# Antibody Fv mutations against an Acinetobacter bohemicus FAD binding domain-containing protein

The target is an FAD binding domain-containing protein from Acinetobacter bohemicus.

Target sequence: MKNNVLVVGAGPTGLVLALWLSKQGIPVRIIDKNTESSQSSRALSIHPRTLELYQQMDLAEEVIQTGYPNVQLNLWALGKKRGVLKLIEQGKTLTPYPFMLIYPQDQHERLLMRHLEKFGVHVERSSELLSFTHHAEHICAEIRTLQGVEHYSVRFLAACDGGKSPIRHLLRLKFSGG

Starting Fv, numbered sequentially along each chain: VH: QVQLQQSGAELVKPGASVKLSCKASGYIFTNYTMYWVKQRPGQGLEWIGEIQPFDDDTNFNEKFKSKATLTVDKSSSTAYMQLSSLTSEDSAVYYCTRRASDDYWGQGTLVTVSA VL: DIQMTQSPASLSVSVGETVTITCRASENVFSYLAWYQQKQGKSPQLLVYAADKLGDGVPSRFSGSGSGTQYSLKINSLQSEDFGSYYCQHSFGLTDTFGGGTKLEIK

Predicted structure:
């Protein structure tokens, strides 16, 4: 597999990346060291620009239908309450989504995982990236799983496990490979 | 090695309820959505609904929302479907299934509703 | 609700022939489309997922294609073990719907 990707971290960022890659036909594995997905009902604020990405991924209608539009907050945050409404009414908005969408994080991750499942990808829980080594044409990743330590060859590795990741501390890589 | 073992055939009376089980083995139960499918004799497949064992989140075919209740027991890796207020139209084989790039189906449970 | 219209409802063919089964969705399902085979008295088995990806262990004589509202399953050089029933299923959004099925019979 020439262009396979290992996504490390199954928060919203990792899930979105994995789904985008899967919809493009790129082989992907996504791992997360935690035993479970987030139990947090902490609300995400999904920005209009993220909703535009979701439109390209065929997610926007479902995400908007199952989330909570915060039109009042969006108008205040943009600082142009009357201007934004006027552009929408005249069909001349710069974005089709001139609002912030409020979405509980646990529910959003489940939505994304449900979509991934339909493309043959599932999050591998209890799976921790221990190390990785660059080679000329690939990355060799060492992954601790419930079945033991696995060595896995990938073309690209994406670090999506947060800002305090040991990966960033050790090697400072987000994407690696050709 | 992945197996979905369903409970045995049921013969029940109209108006009663029945609870079907689907015991999973060979994989991490909470990582996969469990789906339930109905097939009446000589008929096609109907999706009933799904449950995520991780958090008990469910989605249903509107036709089955008042008919079926889906639950899981994480400690035994078992999914359950309860069918209520049974009628002859509920006589069918019921499957549980787990899907990814491969799929696994239970062997089916025959429910016969007979006066 | 997204309706799935599968055709033909039945087909009588000989071993070695090539067959095409079609599924039409009432709305775009964005390649969230699977094909299943069910032999008499058996559980269904996945053939194709995500419109055109073969399930594990599925022979290469099977192929899926399509996008939007129109999808097809093609069986090249039909084998005797391919007789049975075939179903499409969309899984876009929060609900799923199976097509009505196609019974593939030996001529």
């Amino acid at each position: 597999m020439k262009n396979n990707v290992l996504v490390v971290g199954a928060g919203p960022t990792g899930l979105v990346l994995a789904l985008w890659l899967s919809k493009q036909g790129i082989p992907v594995r996504i791992i997360d060291k935690n035993t479970e997905s987030s139990q947090s009902s902490r609300a995400l604020s999904i920005h209009p620009r993220t909703l535009e990405l979701y439109q390209q991924m065929d997610l926007a209608e479902e995400v908007i239908q199952t989330g909570y539009p915060n039109v009042q907050l969006n108008l205040w945050a943009l600082g142009k309450k009357r201007g934004v409404l006027k552009l929408i009414e005249q069909g001349k908005t710069l974005t089709p989504y001139p609002f912030m969408l409020i979405y509980p994080q646990d529910q959003h991750e489940r939505l994304l995982m449900r979509h991934l499942e339909k493309f043959g990808v599932h999050v591998e829980r209890s799976s921790e990236l221990l190390s990785f080594t660059h080679h000329a044409e690939h990355i060799c990743a060492e992954i601790r799983t419930l079945q033991g330590v696995e060595h896995y060859s990938v073309r690209f590795l994406a670090a999506c496990d947060g800002g305090k990741s040991p990966i960033r501390h050790l090697l400072r890589l987000k994407f690696s490979g050709g | 090695q992945v197996q979905l073992q369903q409970s045995g055939a049921e013969l029940v009376k109209p108006g009663a309820s029945v609870k079907l089980s689907c015991k999973a083995s060979g994989y991490i139960f909470t990582n996969y959505t469990m789906y339930w499918v109905k097939q009446r004799p000589g008929q096609g497949l109907e999706w009933i609904g799904e449950i995520q064992p991780f958090d008990d989140d469910t989605n249903f075919n509107e036709k089955f929302k008042s008919k079926a209740t889906l639950t899981v027991d994480k400690s035994s890796s078992t999914a359950y479907m309860q069918l209520s207020s049974l009628t002859s139209e509920d006589s069918a084989v019921y499957y549980c299934t787990r899907r990814a790039s491969d799929d696994y189906w239970g062997q089916g449970t025959l429910v016969t509703v007979s006066a | 609700d997204i309706q799935m219209t599968q055709s033909p409802a039945s087909l009588s063919v000989s071993v070695g022939e090539t067959v095409t089964i079609t599924c039409r969705a009432s709305e775009n399902v964005f390649s969230y489309l699977a094909w299943y085979q069910q032999k008499q008295g058996k559980s269904p088995q996945l053939l194709v997922y995500a419109a055109d990806k073969l399930g594990d262990g599925v022979p290469s004589r099977f192929s899926g294609s399509g996008s939007g509202t129109q999808y097809s399953l093609k069986i090249n050089s039909l084998q005797s073990e391919d007789f049975g029933s075939y179903y499409c299923q969309h899984s876009f959004g929060l609900t799923d719907t199976f097509g009505g099925g196609t019974k593939l019979e030996i001529k």

All structures and binding outcomes described here are computed predictions, not measurements.

## 1. VL Ala50 to Tyr

VL Ala50 to Tyr merits attention because it is predicted to impair binding severely. The CDR-L2 alanine rests against target Phe119, whereas the variant has no reliable binding pose. A methyl group probably fits where a phenol ring cannot. The starting design remains the baseline.

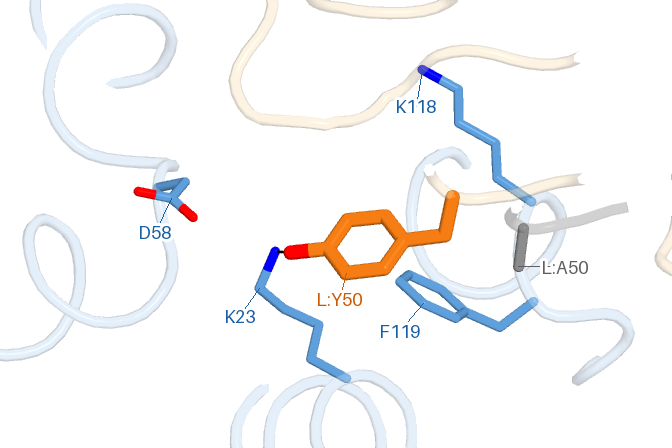
VL Ala50 to Tyr near target Lys23, Asp58, Lys118 and Phe119, with the old side chain gray, the new one orange and target residues blue. In every panel, a dashed line is a polar contact in that particular model; some don't hold up in repeat predictions, and the text doesn't count them.

## 2. VL Ser91 to Trp

With VL Ser91 to Trp, predicted binding gets much worse. The CDR-L3 serine lies against target Lys118, and with tryptophan the complex cannot be modelled confidently. The indole may crowd that lysine, and the mutation is dropped.

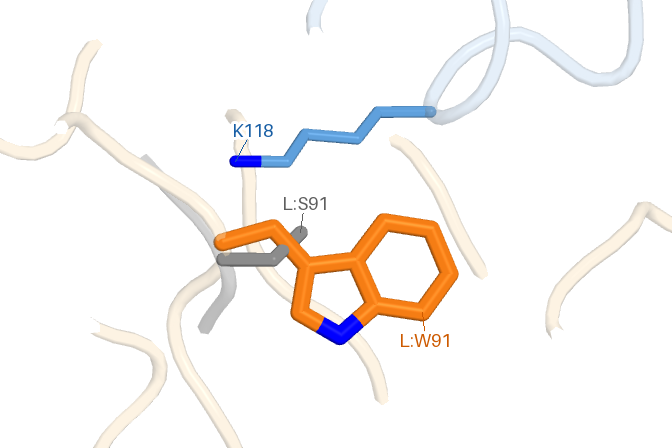
VL Ser91 to Trp beside target Lys118.

## 3. VH Asn31 to Asp

Predicted binding by the VH Asn31 to Asp variant surpasses that of the baseline. The CDR-H1 asparagine only grazes target Val123 and Arg125. Aspartate, similar in size but negatively charged, forms a salt bridge with Arg125, which plausibly explains the gain. Among other shifts, a hydrogen bond to target Lys118 is lost from VH Tyr35 and one is gained from the VL Ser91 backbone. This variant becomes the baseline.

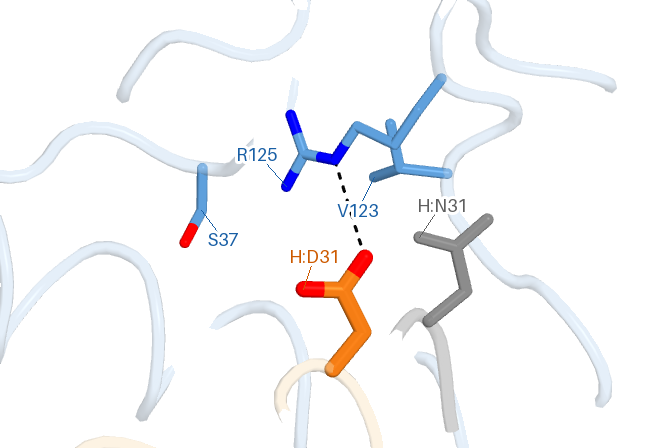
VH Asn31 to Asp with target Ser37, Val123 and Arg125.

## 4. VH Thr33 to Phe and VL Phe30 to Leu

Together, VH Thr33 to Phe and VL Phe30 to Leu sharply weaken predicted binding. In the baseline, the CDR-H1 threonine makes a backbone hydrogen bond with target Glu117, and the CDR-L1 phenylalanine leans on target Asp58. No dependable pose emerges for the variant. Added bulk at VH 33 or lost surface at VL 30 could be responsible, and neither mutation is kept.

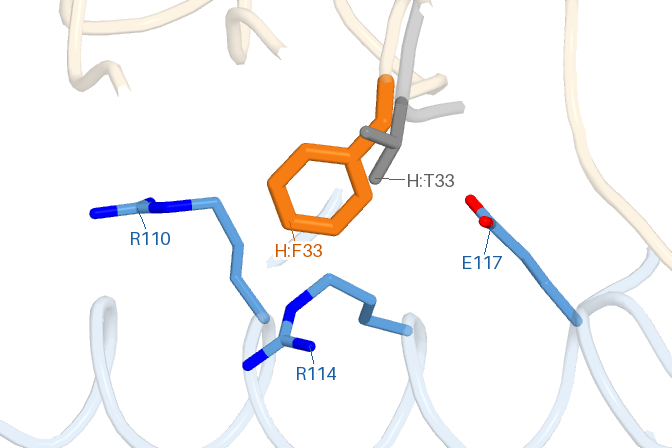
VH Thr33 to Phe, overlaid on the baseline pose, with target Arg110, Arg114 and Glu117.

## 5. VL Leu94 to Glu

The affinity of the VL Leu94 to Glu variant is estimated to be far below the baseline's. The CDR-L3 leucine nestles against target Glu62 and Thr66. Glutamate gives up that packing and places a negative charge beside Glu62, so repulsion probably adds to the loss. Leucine stays.

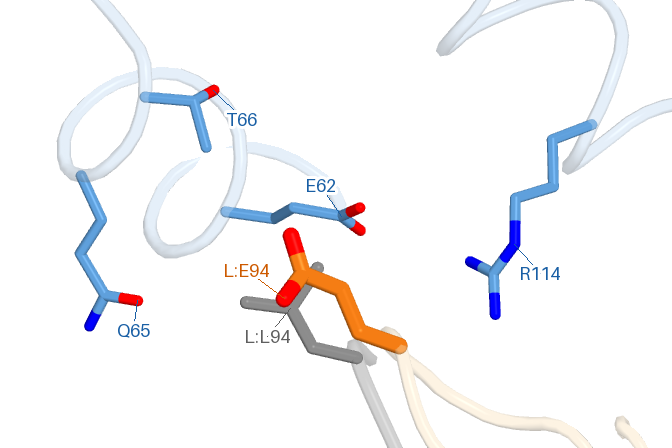
VL Leu94 to Glu with target Glu62, Gln65, Thr66 and Arg114.

## 6. VL Tyr32 to Lys

VL Tyr32 to Lys is notable for greatly impairing predicted binding. This CDR-L1 tyrosine hydrogen bonds to target Lys23 and His115 and sits against both, as well as Lys118 and Phe119. The variant cannot be placed confidently. Losing the ring and its hydroxyl probably undoes these contacts, and a positive charge beside two target lysines may compound the problem. The mutation is discarded.

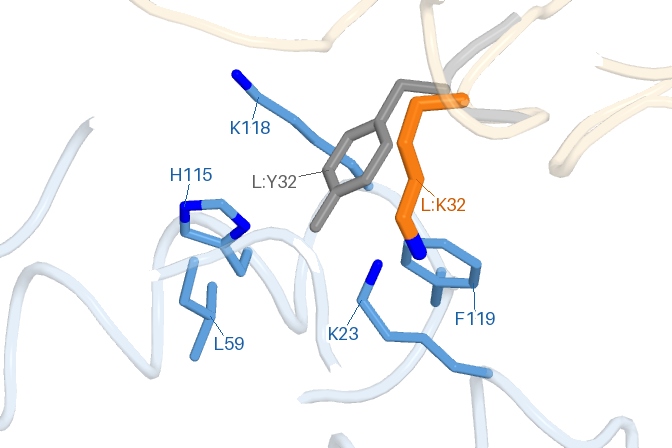
VL Tyr32 to Lys, overlaid on the baseline pose, with target Lys23, His115, Lys118 and Phe119.

## 7. VH Arg99 to Glu and VL Tyr32 to Phe

When VH Arg99 to Glu is combined with VL Tyr32 to Phe, predicted binding falls steeply. The CDR-H3 arginine lies against target Lys118, so glutamate might seem a better partner, while phenylalanine lacks the hydroxyl that bonds to target Lys23 and His115. With no trustworthy pose, the two effects cannot be separated. The baseline is unchanged.

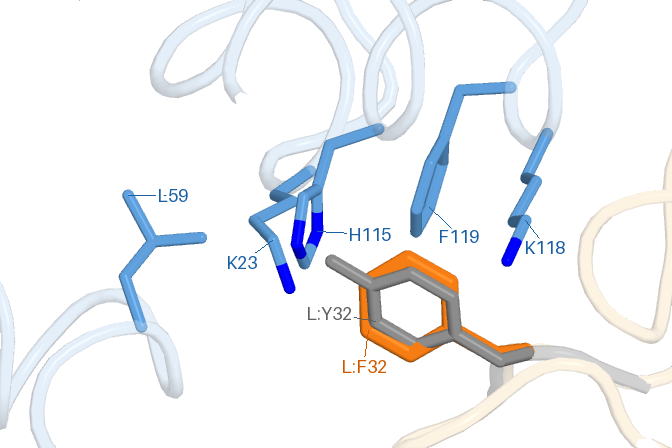
VL Tyr32 to Phe, overlaid on the baseline pose, with target Lys23, His115, Lys118 and Phe119.

## 8. VL Lys53 to Tyr

Predicted binding by the VL Lys53 to Tyr variant trails the baseline by a wide margin. The CDR-L2 lysine only brushes target Ser22, Gly25 and Phe119, yet the variant has no credible pose. Such light contacts do not explain the loss, although a rigid ring may fit worse than a flexible, basic chain. The mutation is not retained.

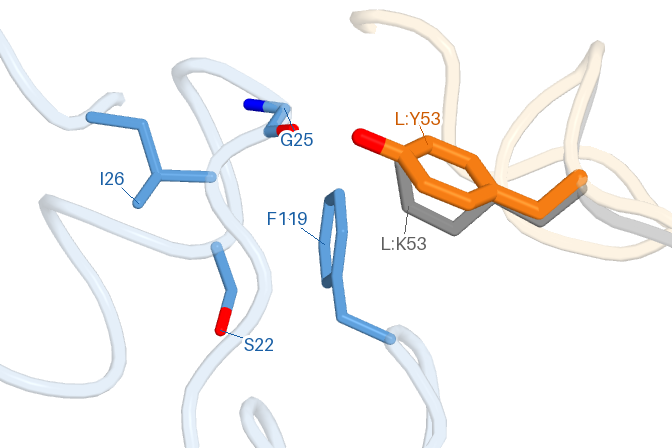
VL Lys53 to Tyr, overlaid on the baseline pose, with target Ser22, Gly25, Ile26 and Phe119.

## 9. VH Asp31 to Ala and VH Thr33 to Gln

VH Asp31 to Ala with VH Thr33 to Gln greatly weakens predicted binding. Alanine cannot keep the salt bridge to target Arg125, and the longer glutamine may disturb the backbone hydrogen bond to target Glu117. The variant's placement is uncertain, and either mutation could be the cause. Both are dropped.

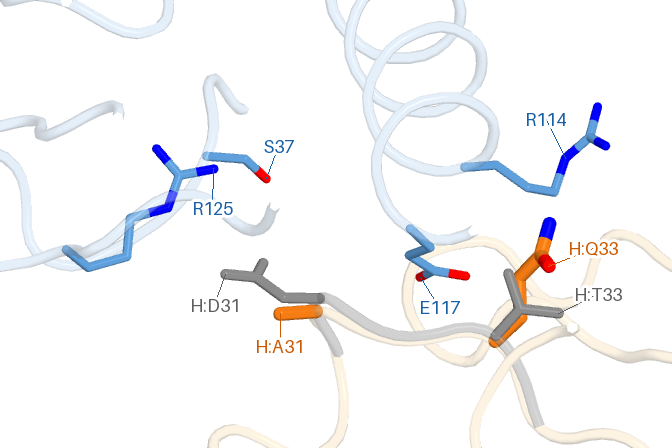
VH Asp31 to Ala and Thr33 to Gln, overlaid on the baseline pose, with target Ser37, Arg114, Glu117 and Arg125.

## 10. VH Arg99 to Lys and VL Tyr32 to Ser

The variant with VH Arg99 to Lys and VL Tyr32 to Ser has an estimated affinity far below the baseline's. Lysine preserves the positive charge next to target Lys118, while serine is probably too short to reproduce the tyrosine's packing and hydrogen bonds. No reliable pose is found. Step 6 makes the lost tyrosine a likely contributor, and neither mutation advances.

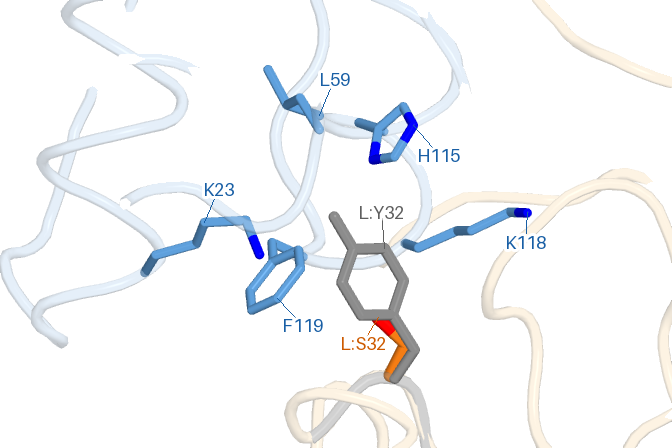
VL Tyr32 to Ser, overlaid on the baseline pose, with target Lys23, His115, Lys118 and Phe119.

## 11. VH Asp57 to Ser

VH Asp57 to Ser is of interest because it improves predicted binding. This CDR-H2 aspartate forms a salt bridge with target Arg110 in the starting design but has no consistent target contact in the current baseline. The serine has none either, and nearby VH Asp55 stops packing against Arg110. The contacts do not account for the gain. The variant becomes the baseline.

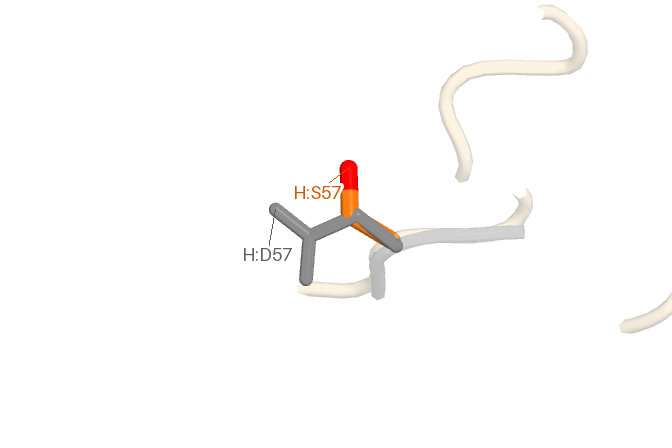
VH Asp57 to Ser, with no target residue near enough to be drawn.

## 12. VH Arg99 to Trp and VL Tyr32 to Phe

With VH Arg99 to Trp and VL Tyr32 to Phe, predicted binding gets far worse. Tryptophan removes a like charge near target Lys118 but adds bulk, and phenylalanine again forfeits the hydrogen bonds to target Lys23 and His115. The complex is too uncertain to show which matters more, and the pair is set aside.

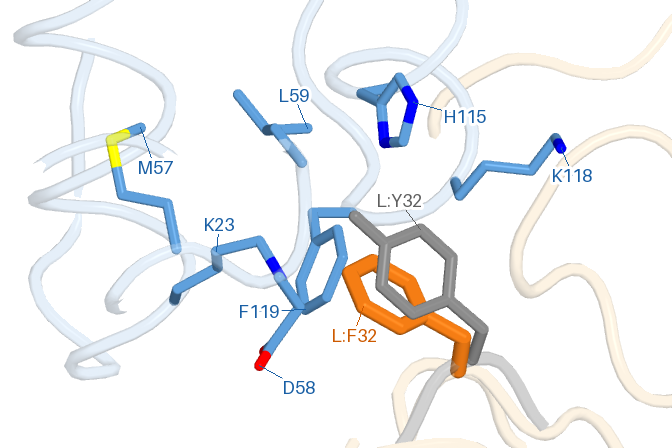
VL Tyr32 to Phe, overlaid on the baseline pose, with target Lys23, Asp58, His115, Lys118 and Phe119.

## 13. VH Arg99 to Phe and VL Lys53 to Arg

Predicted binding by the variant carrying VH Arg99 to Phe and VL Lys53 to Arg exceeds that of the baseline. Phenylalanine replaces a positive charge near target Lys118 with a neutral ring that lies against Glu117 and Lys118. Arginine turns a glancing contact into a hydrogen bond with the backbone of target Ser22. VH Tyr35 also regains its bond to Lys118, while VL Ser91 loses its own. Either mutation could drive the gain, and both enter the baseline.

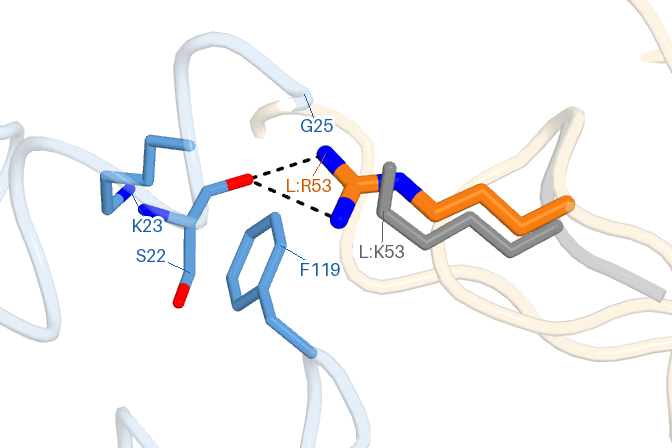
VL Lys53 to Arg with target Ser22, Lys23, Gly25 and Phe119.

## 14. VH Gln52 to Tyr and VL Ser91 to Val

VH Gln52 to Tyr with VL Ser91 to Val improves predicted binding. The CDR-H2 glutamine scarcely reaches target Arg110, whereas tyrosine packs against Arg110 and Met113 and hydrogen bonds to Arg125. Valine, far smaller than the tryptophan of step 2, keeps the contact with target Lys118. VH Asp31 gains packing against target Glu124 and Arg125 and a bond to the Arg125 backbone, while VH Thr33 loses its backbone bond to target Glu117. The tyrosine's contacts suggest a contribution, but neither mutation is tested alone. Both join the baseline.

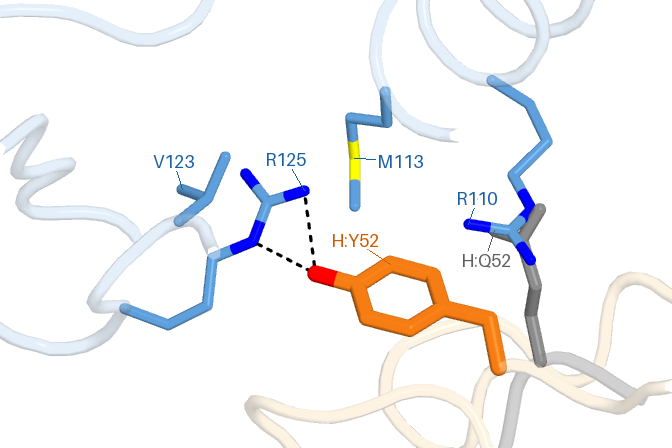
VH Gln52 to Tyr with target Arg110, Met113, Val123 and Arg125.

## 15. VL Tyr32 to Phe

The affinity of the VL Tyr32 to Phe variant is estimated to be lower than the baseline's. The ring still meets target His115 and Phe119, but the hydrogen bonds to Lys23 and His115 disappear, along with packing against Lys23 and Lys118. A new backbone bond from VL Gly93 to His115 apparently does not compensate. The loss is milder than in steps 7 and 12, which hints that their VH 99 mutations also hurt, although the baselines differ. Tyrosine is retained.

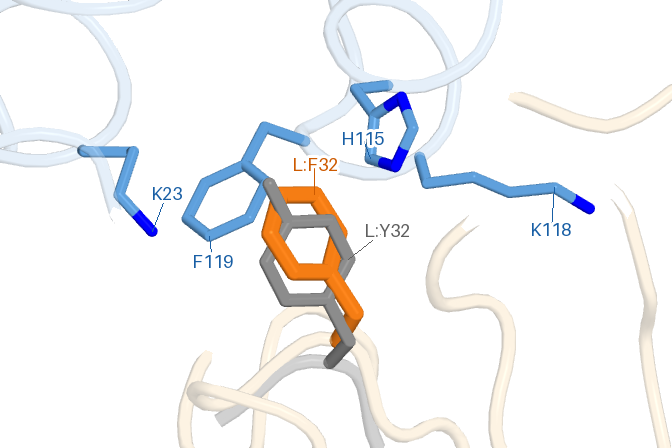
VL Tyr32 to Phe with target Lys23, His115, Lys118 and Phe119.

## Final design and what the predictions favor

The best design is that of step 14, carrying VH Asp31, Tyr52, Ser57 and Phe99 with VL Arg53 and Val91. It has a confidently modelled interface and is predicted to bind far better than the start.

Final sequence: VH: QVQLQQSGAELVKPGASVKLSCKASGYIFTDYTMYWVKQRPGQGLEWIGEIYPFDDSTNFNEKFKSKATLTVDKSSSTAYMQLSSLTSEDSAVYYCTRFASDDYWGQGTLVTVSA VL: DIQMTQSPASLSVSVGETVTITCRASENVFSYLAWYQQKQGKSPQLLVYAADRLGDGVPSRFSGSGSGTQYSLKINSLQSEDFGSYYCQHVFGLTDTFGGGTKLEIK

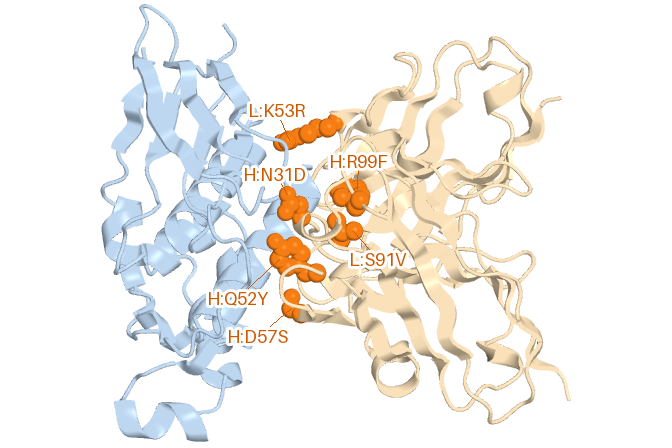
The final complex, with the target pale blue, the Fv pale orange and the mutated side chains as orange spheres.

The modelled interface centers on the target's helical residues from Arg110 to Phe119. The predictions favor tyrosine at VL 32, where ring and hydroxyl both appear to matter, and compact side chains at VL 50 and VL 91. Target Glu117 and Lys118 are met by hydrogen bonds from VH Tyr35 and a neutral ring at VH 99, with VH Thr33 also bonding to Glu117.

Target Arg110, Arg114 and Arg125 appear to suit acidic or hydrogen-bonding partners, supplied by VH Asp31, Glu50 and Tyr52, and by VH Ser57, which reaches Arg110 in the final model. At the edges, the predictions favor leucine at VL 94 and a long basic side chain at VL 53.

They disfavor large aromatics at VL 50, 53 and 91, a negative charge facing target Glu62, and every tested replacement of VL Tyr32. Larger residues at VH 33 also warrant caution, although they are tested only alongside other mutations.